The helical surface of this MafI family immunity protein from Enterobacterales poses a mixed chemical problem. Acidic side chains lie among hydrophobic ones, so an antibody must cover the nonpolar patches while supplying partners for the carboxylates it shields from water. All structures and binding effects described here came from computational prediction, not laboratory measurement.

Target sequence: MISDKSVNRALIEDLAKFSDTQDVIEFLFGTAEGLVADERYAEADTLREAIDSLSAMYTTLTDFAGEIARLNFQVERLKDRVGE

Starting antibody Fv: VH: EVQLQESGPSLVKPSQTLSLTCSVTGDSITRKLWSWIRKFPGNKLEYMGYIAKTGKTVYHPSLKSRISITRDTSKNQYYLQLNSVTTEDTATYYCASNLGSVWGAGTTVTVSS VL: DIVLTQSPATLSVTPGDSVSLSCRASQSVKNYLHWYQQKSHESPRLLIKYAAMLNSGIPSRFSGSGSGTDFTLSINSVETEDFGMYFCQQTYITPATFGGGTKLEIK

Backbone model:
């Protein structure tokens, strides 16, 4: 039997382990440092701006997933009170 | 999965050159940035430098005159050379990928007469 | 060089406690602040990158917050495997630098 609580937990864990975004950020970091090594600072800064944007979006998405899980938990508690 | 393993001597005499090897498995050495990091007695960590995907290097300014990081793509290995060592270079040396998402096990090097 | 100051130097707790570890930078590092754990006889393990991004495979009881100069690593309900050293690292200003560490130990 799949419960709403285990589905919510799985969703949060999947979003927290969103490996494609983390892999992209790791790639951009390594590439930006390579540009620094070549003294191509303007291009490195452009990639750092992309890192800044992706990390902010990732954090926002994980915050949203946490809020959804919290709200779903509250809904399940309310269902228990009304006997659903 | 990426794995890193350091190898080299555990004891080096002052004024000699410290040479370490990092063997990489699970990825091509040309696909990532690879770094050397050391931990001194007393838990102080120092980022020594890296070799970029292009083969270019960046070094900590305090080490720039005596450090060399190189690689051999056919062996999938990269190397640390630290010239003119003193007892202050006694530390545990780690190789690591990119942002430090993967670290080697570390190798302790003592510089002593 | 950017100096990262970690406090407290040692934090003694009982399993089940929730704790916060501080890292303060001598100037802004934006969100380029990362957290590592190192247990005795092990290599460092990346926990949090970019201030708040949980690294893959790290338990969700770990979280990070902060930006600019003040950063916090939080552990909700400490487990026995969490005891060890914790380091922050900045990668915004070359050279990258590490904090001095906080030892999390059993009370």
């Amino acid at each position: 039997m799949i419960s709403d609580k285990s589905v919510n937990r799985a969703l949060i864990e999947d979003l927290a382990k969103f490996s494609d975004t983390q892999d992209v950020i790791e790639f951009l970091f390594g590439t930006a440092e390579g540009l620094v090594a070549d003294e191509r600072y303007a291009e490195a800064d452009t990639l750092r701006e992309a890192i800044d944007s992706l990390s902010a979006m990732y954090t926002t998405l994980t915050d949203f997933a946490g809020e959804i899980a919290r709200l779903n938990f509250q809904v399940e508690r309310l269902k228990d009170r009304v006997g659903e | 999965e990426v794995q890193l393993q350091e190898s080299g001597p555990s004891l080096v005499k002052p004024s000699q050159t410290l040479s370490l090897t990092c063997s990489v498995t699970g990825d091509s050495i040309t696909r990532k940035l690879w770094s050397w990091i050391r931990k001194f007695p007393g838990n102080k960590l120092e980022y020594m430098g890296y070799i970029a995907k292009t083969g270019k290097t960046v070094y900590h300014p305090s080490l720039k005159s005596r450090i060399s990081i190189t690689r051999d793509t056919s062996k999938n290995q990269y190397y640390l050379q630290l010239n003119s060592v003193t007892t202050e270079d006694t530390a545990t040396y780690y190789c690591a990928s990119n942002l430090g998402s993967v670290w080697g096990a570390g190798t302790t090097v003592t510089v002593s007469s | 060089d950017i100096v990262l100051t970690q406090s407290p130097a040692t934090l003694s707790v009982t399993p089940g406690d929730s704790v916060s570890l501080s890292c303060r930078a001598s100037q802004s590092v934006k969100n380029y602040l990362h957290w590592y754990q190192q247990k005795s006889h092990e290599s460092p393990r990346l926990l949090i990158k970019y201030a708040a991004m949980l690294n893959s495979g790290i338990p969700s009881r770990f979280s990070g917050s902060g930006s600019g100069t003040d950063f916090t690593l939080s552990i909700n309900s400490v487990e026995t495997e969490d005891f060890g050293m914790y380091f922050c690292q900045q990668t915004y200003i070359t050279p990258a630098t590490f904090g001095g560490g906080t030892k999390l130990e059993i009370k």

Residues are numbered sequentially along each chain. HC and LC mark the antibody's heavy and light chains, and residues with neither label belong to the target. Each round was built from, and compared with, the working design, the best obtained up to that point.

Round 1 changed HC Lys53 to Ile and LC Thr91 to Ile. The variant behaved as a compromised binder in the prediction. The lysine, in CDR-H2, had hydrogen-bonded to Thr31, and the threonine, in CDR-L3, had rested against Phe29. Isoleucine offers no polar side-chain group, but without a reliable pose neither replacement could be singled out.

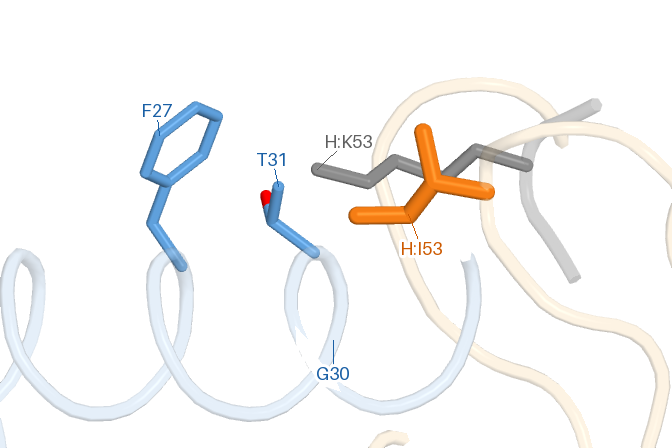
HC Lys53 to Ile, overlaid on the earlier pose near Phe27, Gly30 and Thr31, with the old side chain gray, the new one orange and target residues blue. These views use one predicted model apiece and draw its polar contacts as dashes; only those that persist from model to model count as bonds in the text.

Round 2 changed HC Tyr50 to Glu. Predicted binding trailed that of the working design by a wide margin. This CDR-H2 tyrosine had lain against Glu33 and hydrogen-bonded to both its side chain and its backbone. The variant could not be placed with confidence. Losing the phenol probably removed a close fit, and a new carboxylate beside Glu33 may have added repulsion.

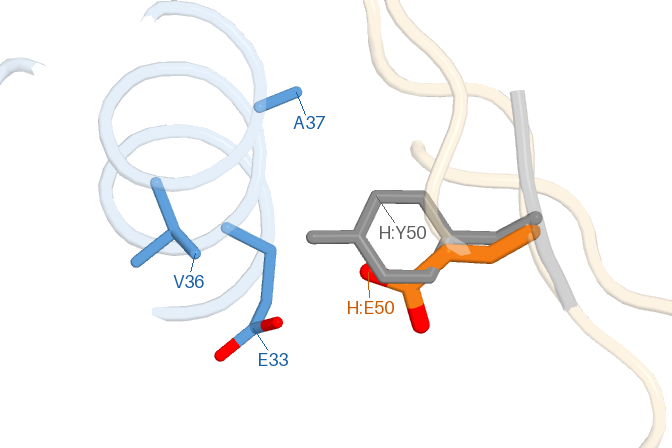
HC Tyr50 to Glu, overlaid on the earlier pose beside Glu33, Val36 and Ala37.

Round 3 changed HC Leu33 to Tyr and LC Met53 to Tyr. The variant showed reduced binding in the model. The CDR-H1 leucine had touched Gly30 and Glu33, while the CDR-L2 methionine had fitted among Gln22, Ile25, Ser55 and Tyr58. A rigid ring may have crowded either site, although no dependable pose emerged to show it.

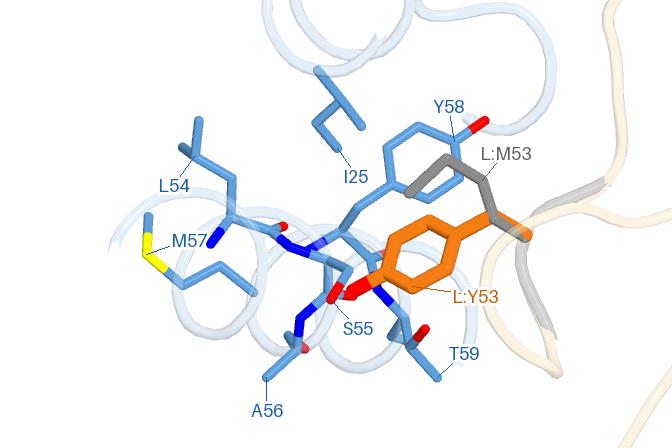
LC Met53 to Tyr, overlaid on the earlier pose near Ile25, Ser55 and Tyr58.

Round 4 changed LC Lys30 to Arg and LC Asn31 to Arg, both in CDR-L1. The pair was predicted to enhance affinity. The lysine had formed a salt bridge with Asp52, whereas LC Arg30 bridged Asp45, Glu49 and Asp52 and hydrogen-bonded to the Arg48 backbone. LC Arg31 kept the asparagine's hydrogen bond to Ser55 and added packing on Ala56. The broad guanidinium group plausibly suited these clustered carboxylates, though the contribution of each arginine was not isolated. Both were carried into the working design.

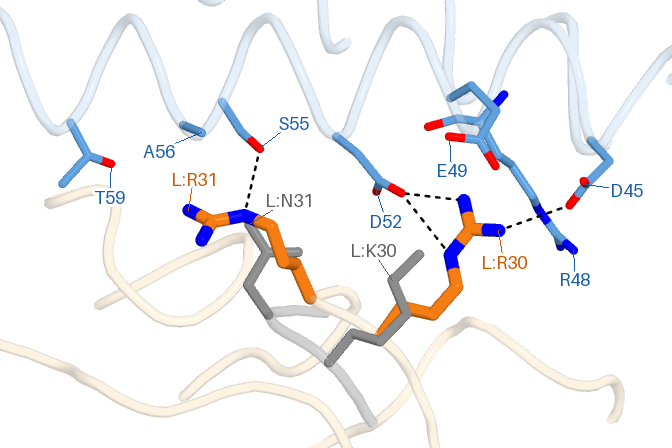
LC Lys30 to Arg and LC Asn31 to Arg, with Asp45, Glu49, Asp52, Ser55 and Ala56.

Round 5 changed HC Ala52 to Leu and LC Arg30 to Val. This variant was computed to be the weaker binder. In CDR-H2, the alanine had only grazed Gly34, and the leucine now lay against Asp38. The valine kept no steady contact in place of the arginine's salt bridges. The pose also shifted, and HC Tyr50 lost its hold on Glu33. Either the missing charge or the added bulk could have been responsible.

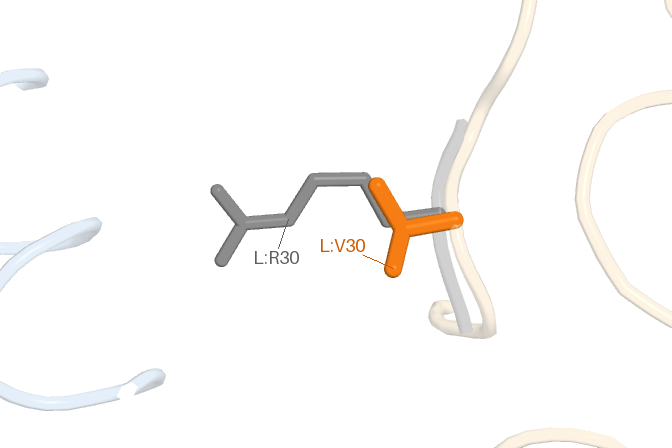
LC Arg30 to Val, with the old binder overlaid on the new pose and no target residue close enough to be drawn.

Round 6 changed HC Lys56 to Glu. In the model, the variant behaved as a poorer binder. Both side chains at this CDR-H2 position packed against Ala37, but the lysine's salt bridge to Asp38 gave way to a close approach of like charges. LC Arg30 also lost its bridge to Asp45. With the local packing preserved, charge reversal was the likeliest explanation.

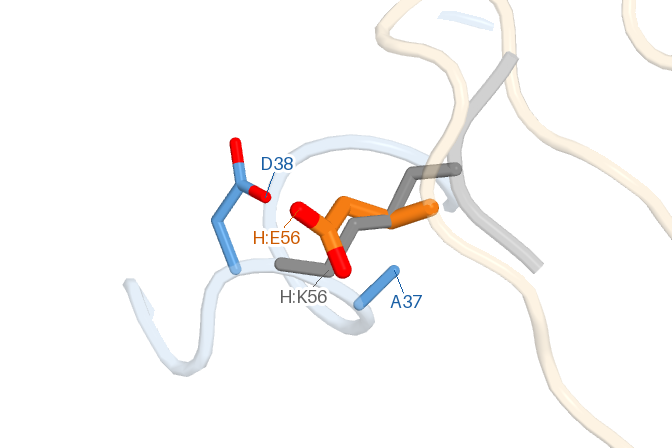
HC Lys56 to Glu, beside Ala37 and Asp38.

Round 7 changed LC Tyr32 to Lys and LC Tyr50 to Asp. Computed binding fell far behind that of the working design. LC Tyr32, in CDR-L1, had packed against Arg48 and Ile51 and hydrogen-bonded to Asp52 and the Arg48 backbone. LC Tyr50, in CDR-L2, had covered Ile25, Ile51 and Ser55. No trustworthy pose was found, but exchanging both rings for charged groups probably left this partly hydrophobic surface poorly matched.

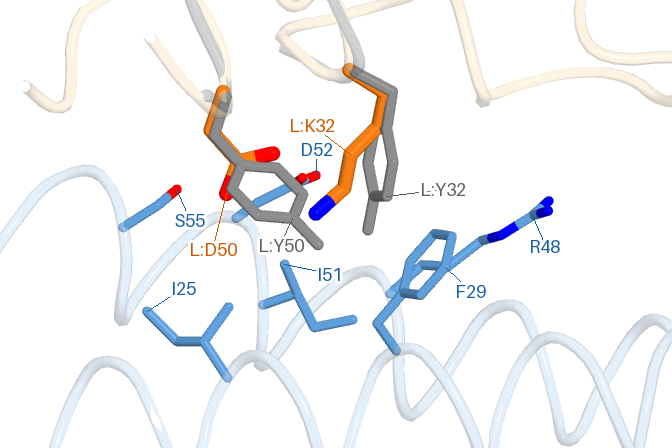
LC Tyr32 to Lys and LC Tyr50 to Asp, overlaid on the earlier pose near Ile25, Arg48, Ile51, Asp52 and Ser55.

Round 8 changed HC Tyr50 to Trp and LC Thr94 to Ser. The variant showed lower predicted binding. The CDR-L3 threonine had merely brushed Val36, whereas the tyrosine had engaged Glu33 closely. Tryptophan is larger and lacks the hydroxyl, so it may have fitted less well. The uncertain pose and the accompanying replacement left this unproven.

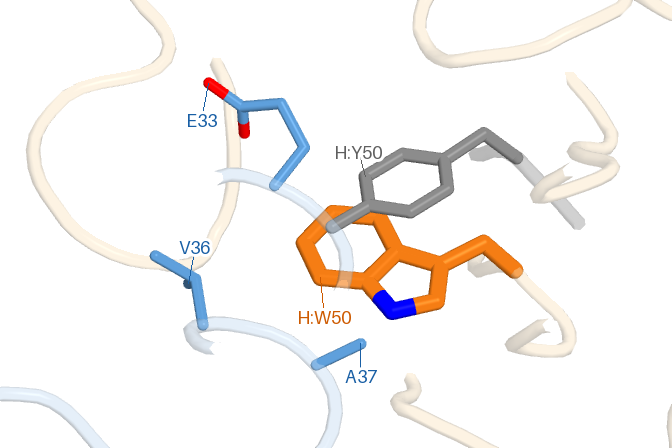
HC Tyr50 to Trp, near Glu33, Val36 and Ala37.

Round 9 changed LC Tyr32 to His. The replacement was computed to raise affinity and entered the working design. Histidine reproduced the tyrosine's packing on Arg48 and Ile51 and its hydrogen bonds to Asp52 and the Arg48 backbone. Elsewhere, LC Arg30 and LC Arg31 gained contacts with Asp52 and HC Val58 reached Val36, while losses included the LC Arg30 bridge to Asp45 and an HC Asn98 hydrogen bond to Glu26. The smaller ring may have let its neighbors settle closer, but the contacts gave no clear explanation.

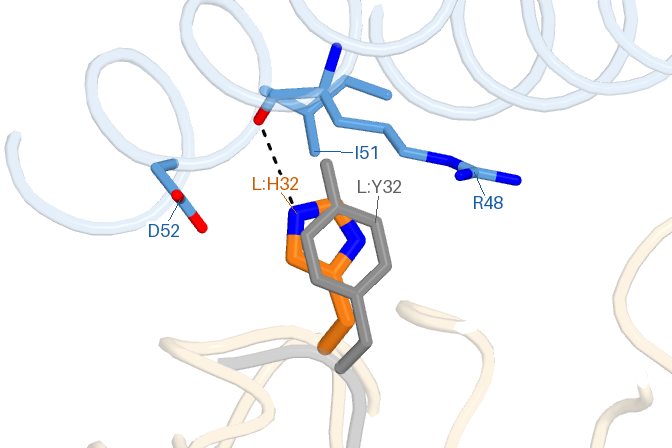
LC Tyr32 to His, with Arg48, Ile51 and Asp52.

Round 10 changed HC Asn98 to Ser. The variant was predicted to be neither stronger nor weaker than the working design, which kept its asparagine. By this stage the CDR-H3 residue only skimmed Glu26 and Phe29, and serine did the same. So light a contact apparently tolerated either small polar side chain.

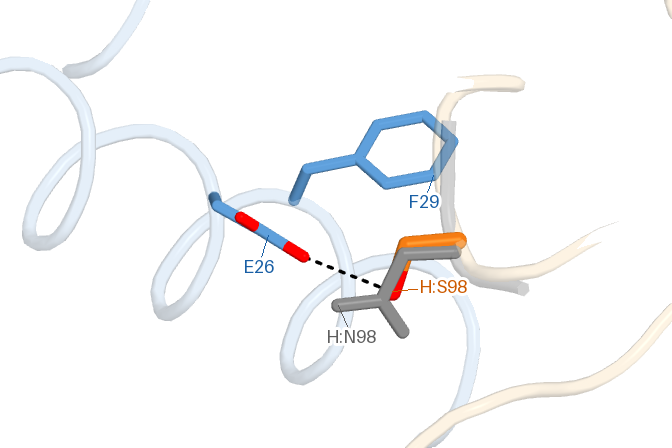
HC Asn98 to Ser, near Glu26 and Phe29.

Round 11 changed LC Arg30 to Ser and LC Asn55 to Arg. The modelled variant behaved as an impaired binder. Serine offered Asp52 a hydrogen bond in place of the arginine's packing and salt bridges with Glu49 and Asp52. At LC position 55, in CDR-L2, a glancing contact with Gln22 gave way to no steady contact. LC Tyr92 also lost its packing on Arg48. The result suggested that a positive charge added elsewhere could not stand in for one facing the acidic cluster.

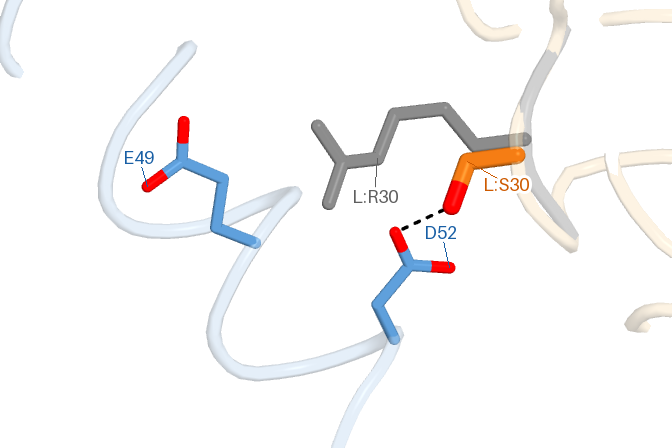
LC Arg30 to Ser, beside Glu49 and Asp52.

Round 12 changed HC Tyr50 to Arg and LC His32 to Tyr. Predicted binding lagged far behind that of the working design. The pair removed the tyrosine that bonded to Glu33 and reversed the favorable replacement beside Arg48, Ile51 and Asp52. Both changes may have contributed, but the model gave no reliable pose in which to examine them.

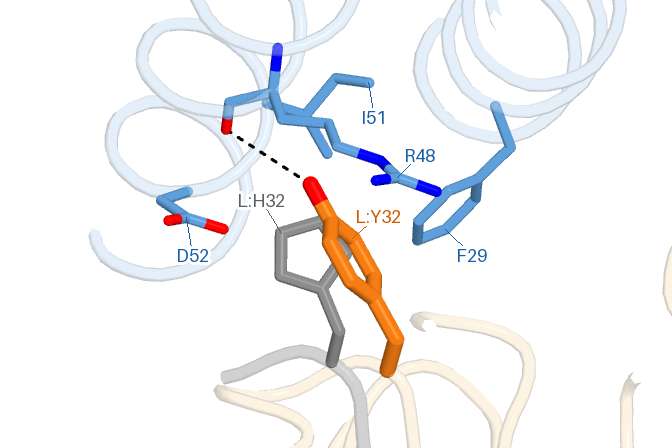
LC His32 to Tyr, with Phe29, Arg48, Ile51 and Asp52.

Round 13 changed LC Tyr50 to Met and LC Thr91 to Tyr. The variant showed diminished binding in the calculation. Methionine kept the contacts with Ile51 and Ser55 but exchanged Ile25 for Asp52. The new tyrosine retained Phe29 and reached Glu33, while HC Tyr50 lost its hydrogen bond to that glutamate's side chain and LC Arg31 lost its bond to Ser55. The added packing apparently did not repay these losses.

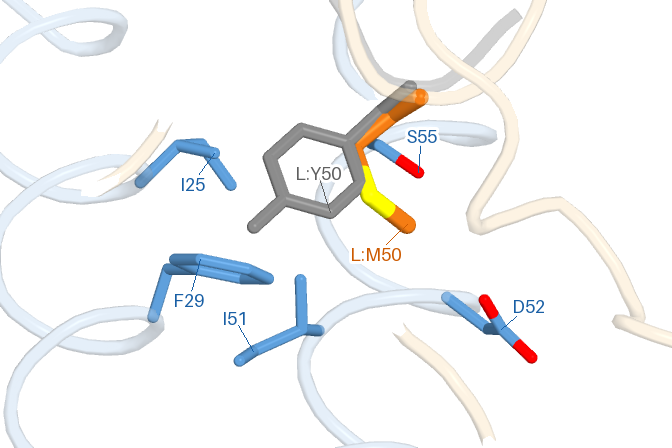
LC Tyr50 to Met, among Ile25, Phe29, Ile51, Asp52 and Ser55.

Round 14 changed HC Leu33 to Gln and LC Tyr92 to Leu. The pair was predicted to be affinity-enhancing and joined the working design. HC Leu33 had by then packed only on Glu33; glutamine kept that contact, packed on Gly30 and hydrogen-bonded to its backbone. In CDR-L3, LC Leu92 preserved the tyrosine's packing and backbone hydrogen bond with Arg48, while LC Arg30 exchanged Glu49 for Asp45. Glycine leaves its backbone accessible, making the new amide contact a plausible benefit, although neither replacement was tested alone.

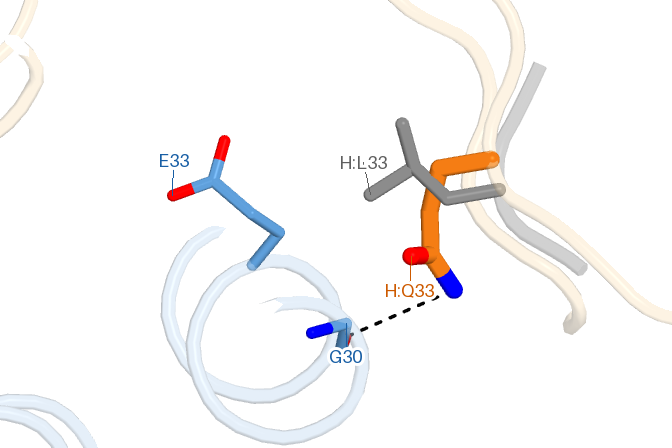
HC Leu33 to Gln, beside Gly30 and Glu33.

Round 15 changed HC Tyr50 to Arg. This variant was modelled as the weaker binder. Arginine retained the packing and backbone hydrogen bond at Glu33 and turned the side-chain hydrogen bond into a salt bridge, so the contacts alone did not explain the decline. Perhaps the flexible, strongly hydrated side chain cost more to fix in place than the phenol had.

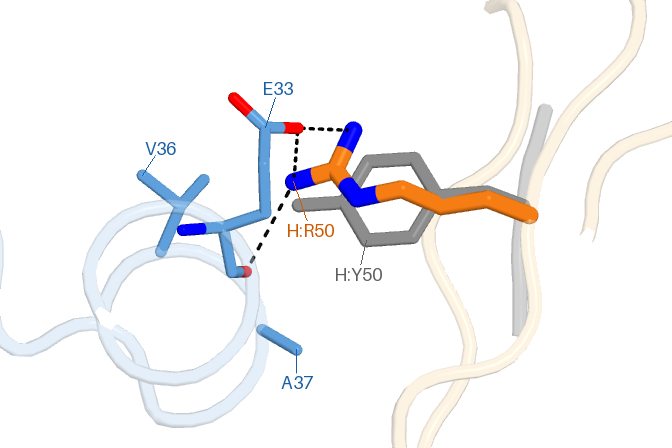
HC Tyr50 to Arg, near Glu33, Val36 and Ala37.

The best design overall was that of round 14, which differed from the start by HC Gln33 and LC Arg30, Arg31, His32 and Leu92. Its predicted binding was far better than that of the starting antibody, with moderate confidence in the modelled interface.

Final design: VH: EVQLQESGPSLVKPSQTLSLTCSVTGDSITRKQWSWIRKFPGNKLEYMGYIAKTGKTVYHPSLKSRISITRDTSKNQYYLQLNSVTTEDTATYYCASNLGSVWGAGTTVTVSS VL: DIVLTQSPATLSVTPGDSVSLSCRASQSVRRHLHWYQQKSHESPRLLIKYAAMLNSGIPSRFSGSGSGTDFTLSINSVETEDFGMYFCQQTLITPATFGGGTKLEIK

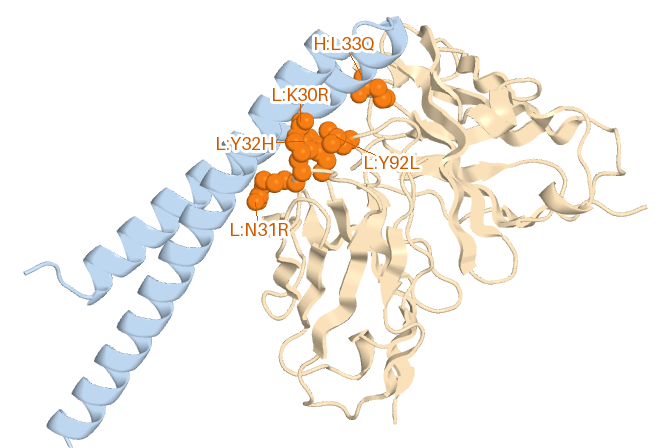
The final complex, with the target pale blue, the binder pale orange and side chains that differ from the start shown as orange spheres.

For this target, the predictions favored positive charges placed directly opposite carboxylates: LC Arg30 at the cluster of Asp45, Glu49 and Asp52, and HC Lys56 at Asp38. Beside the cluster, they favored LC Arg31 reaching Ser55, Ala56 and Thr59, a compact hydrogen-bonding ring at LC position 32, and nonpolar packing on Arg48 from LC Leu92. Around Gly30 and Glu33 they preferred neutral hydrogen bonders, HC Gln33 and especially HC Tyr50, for which every substitute fared worse. The hydrophobic surface was covered by LC Tyr50 and LC Met53 near Ile25, and by HC Leu99 and LC Thr91 on Phe29.

The predictions argued against acidic side chains facing Glu33 or Asp38, and against assuming that any new salt bridge would help. On the less direct evidence of paired replacements, they also disfavored short neutral residues at LC position 30, charges in place of the rings over Ile51, and bulky aromatics at HC position 33 or LC positions 53 and 91.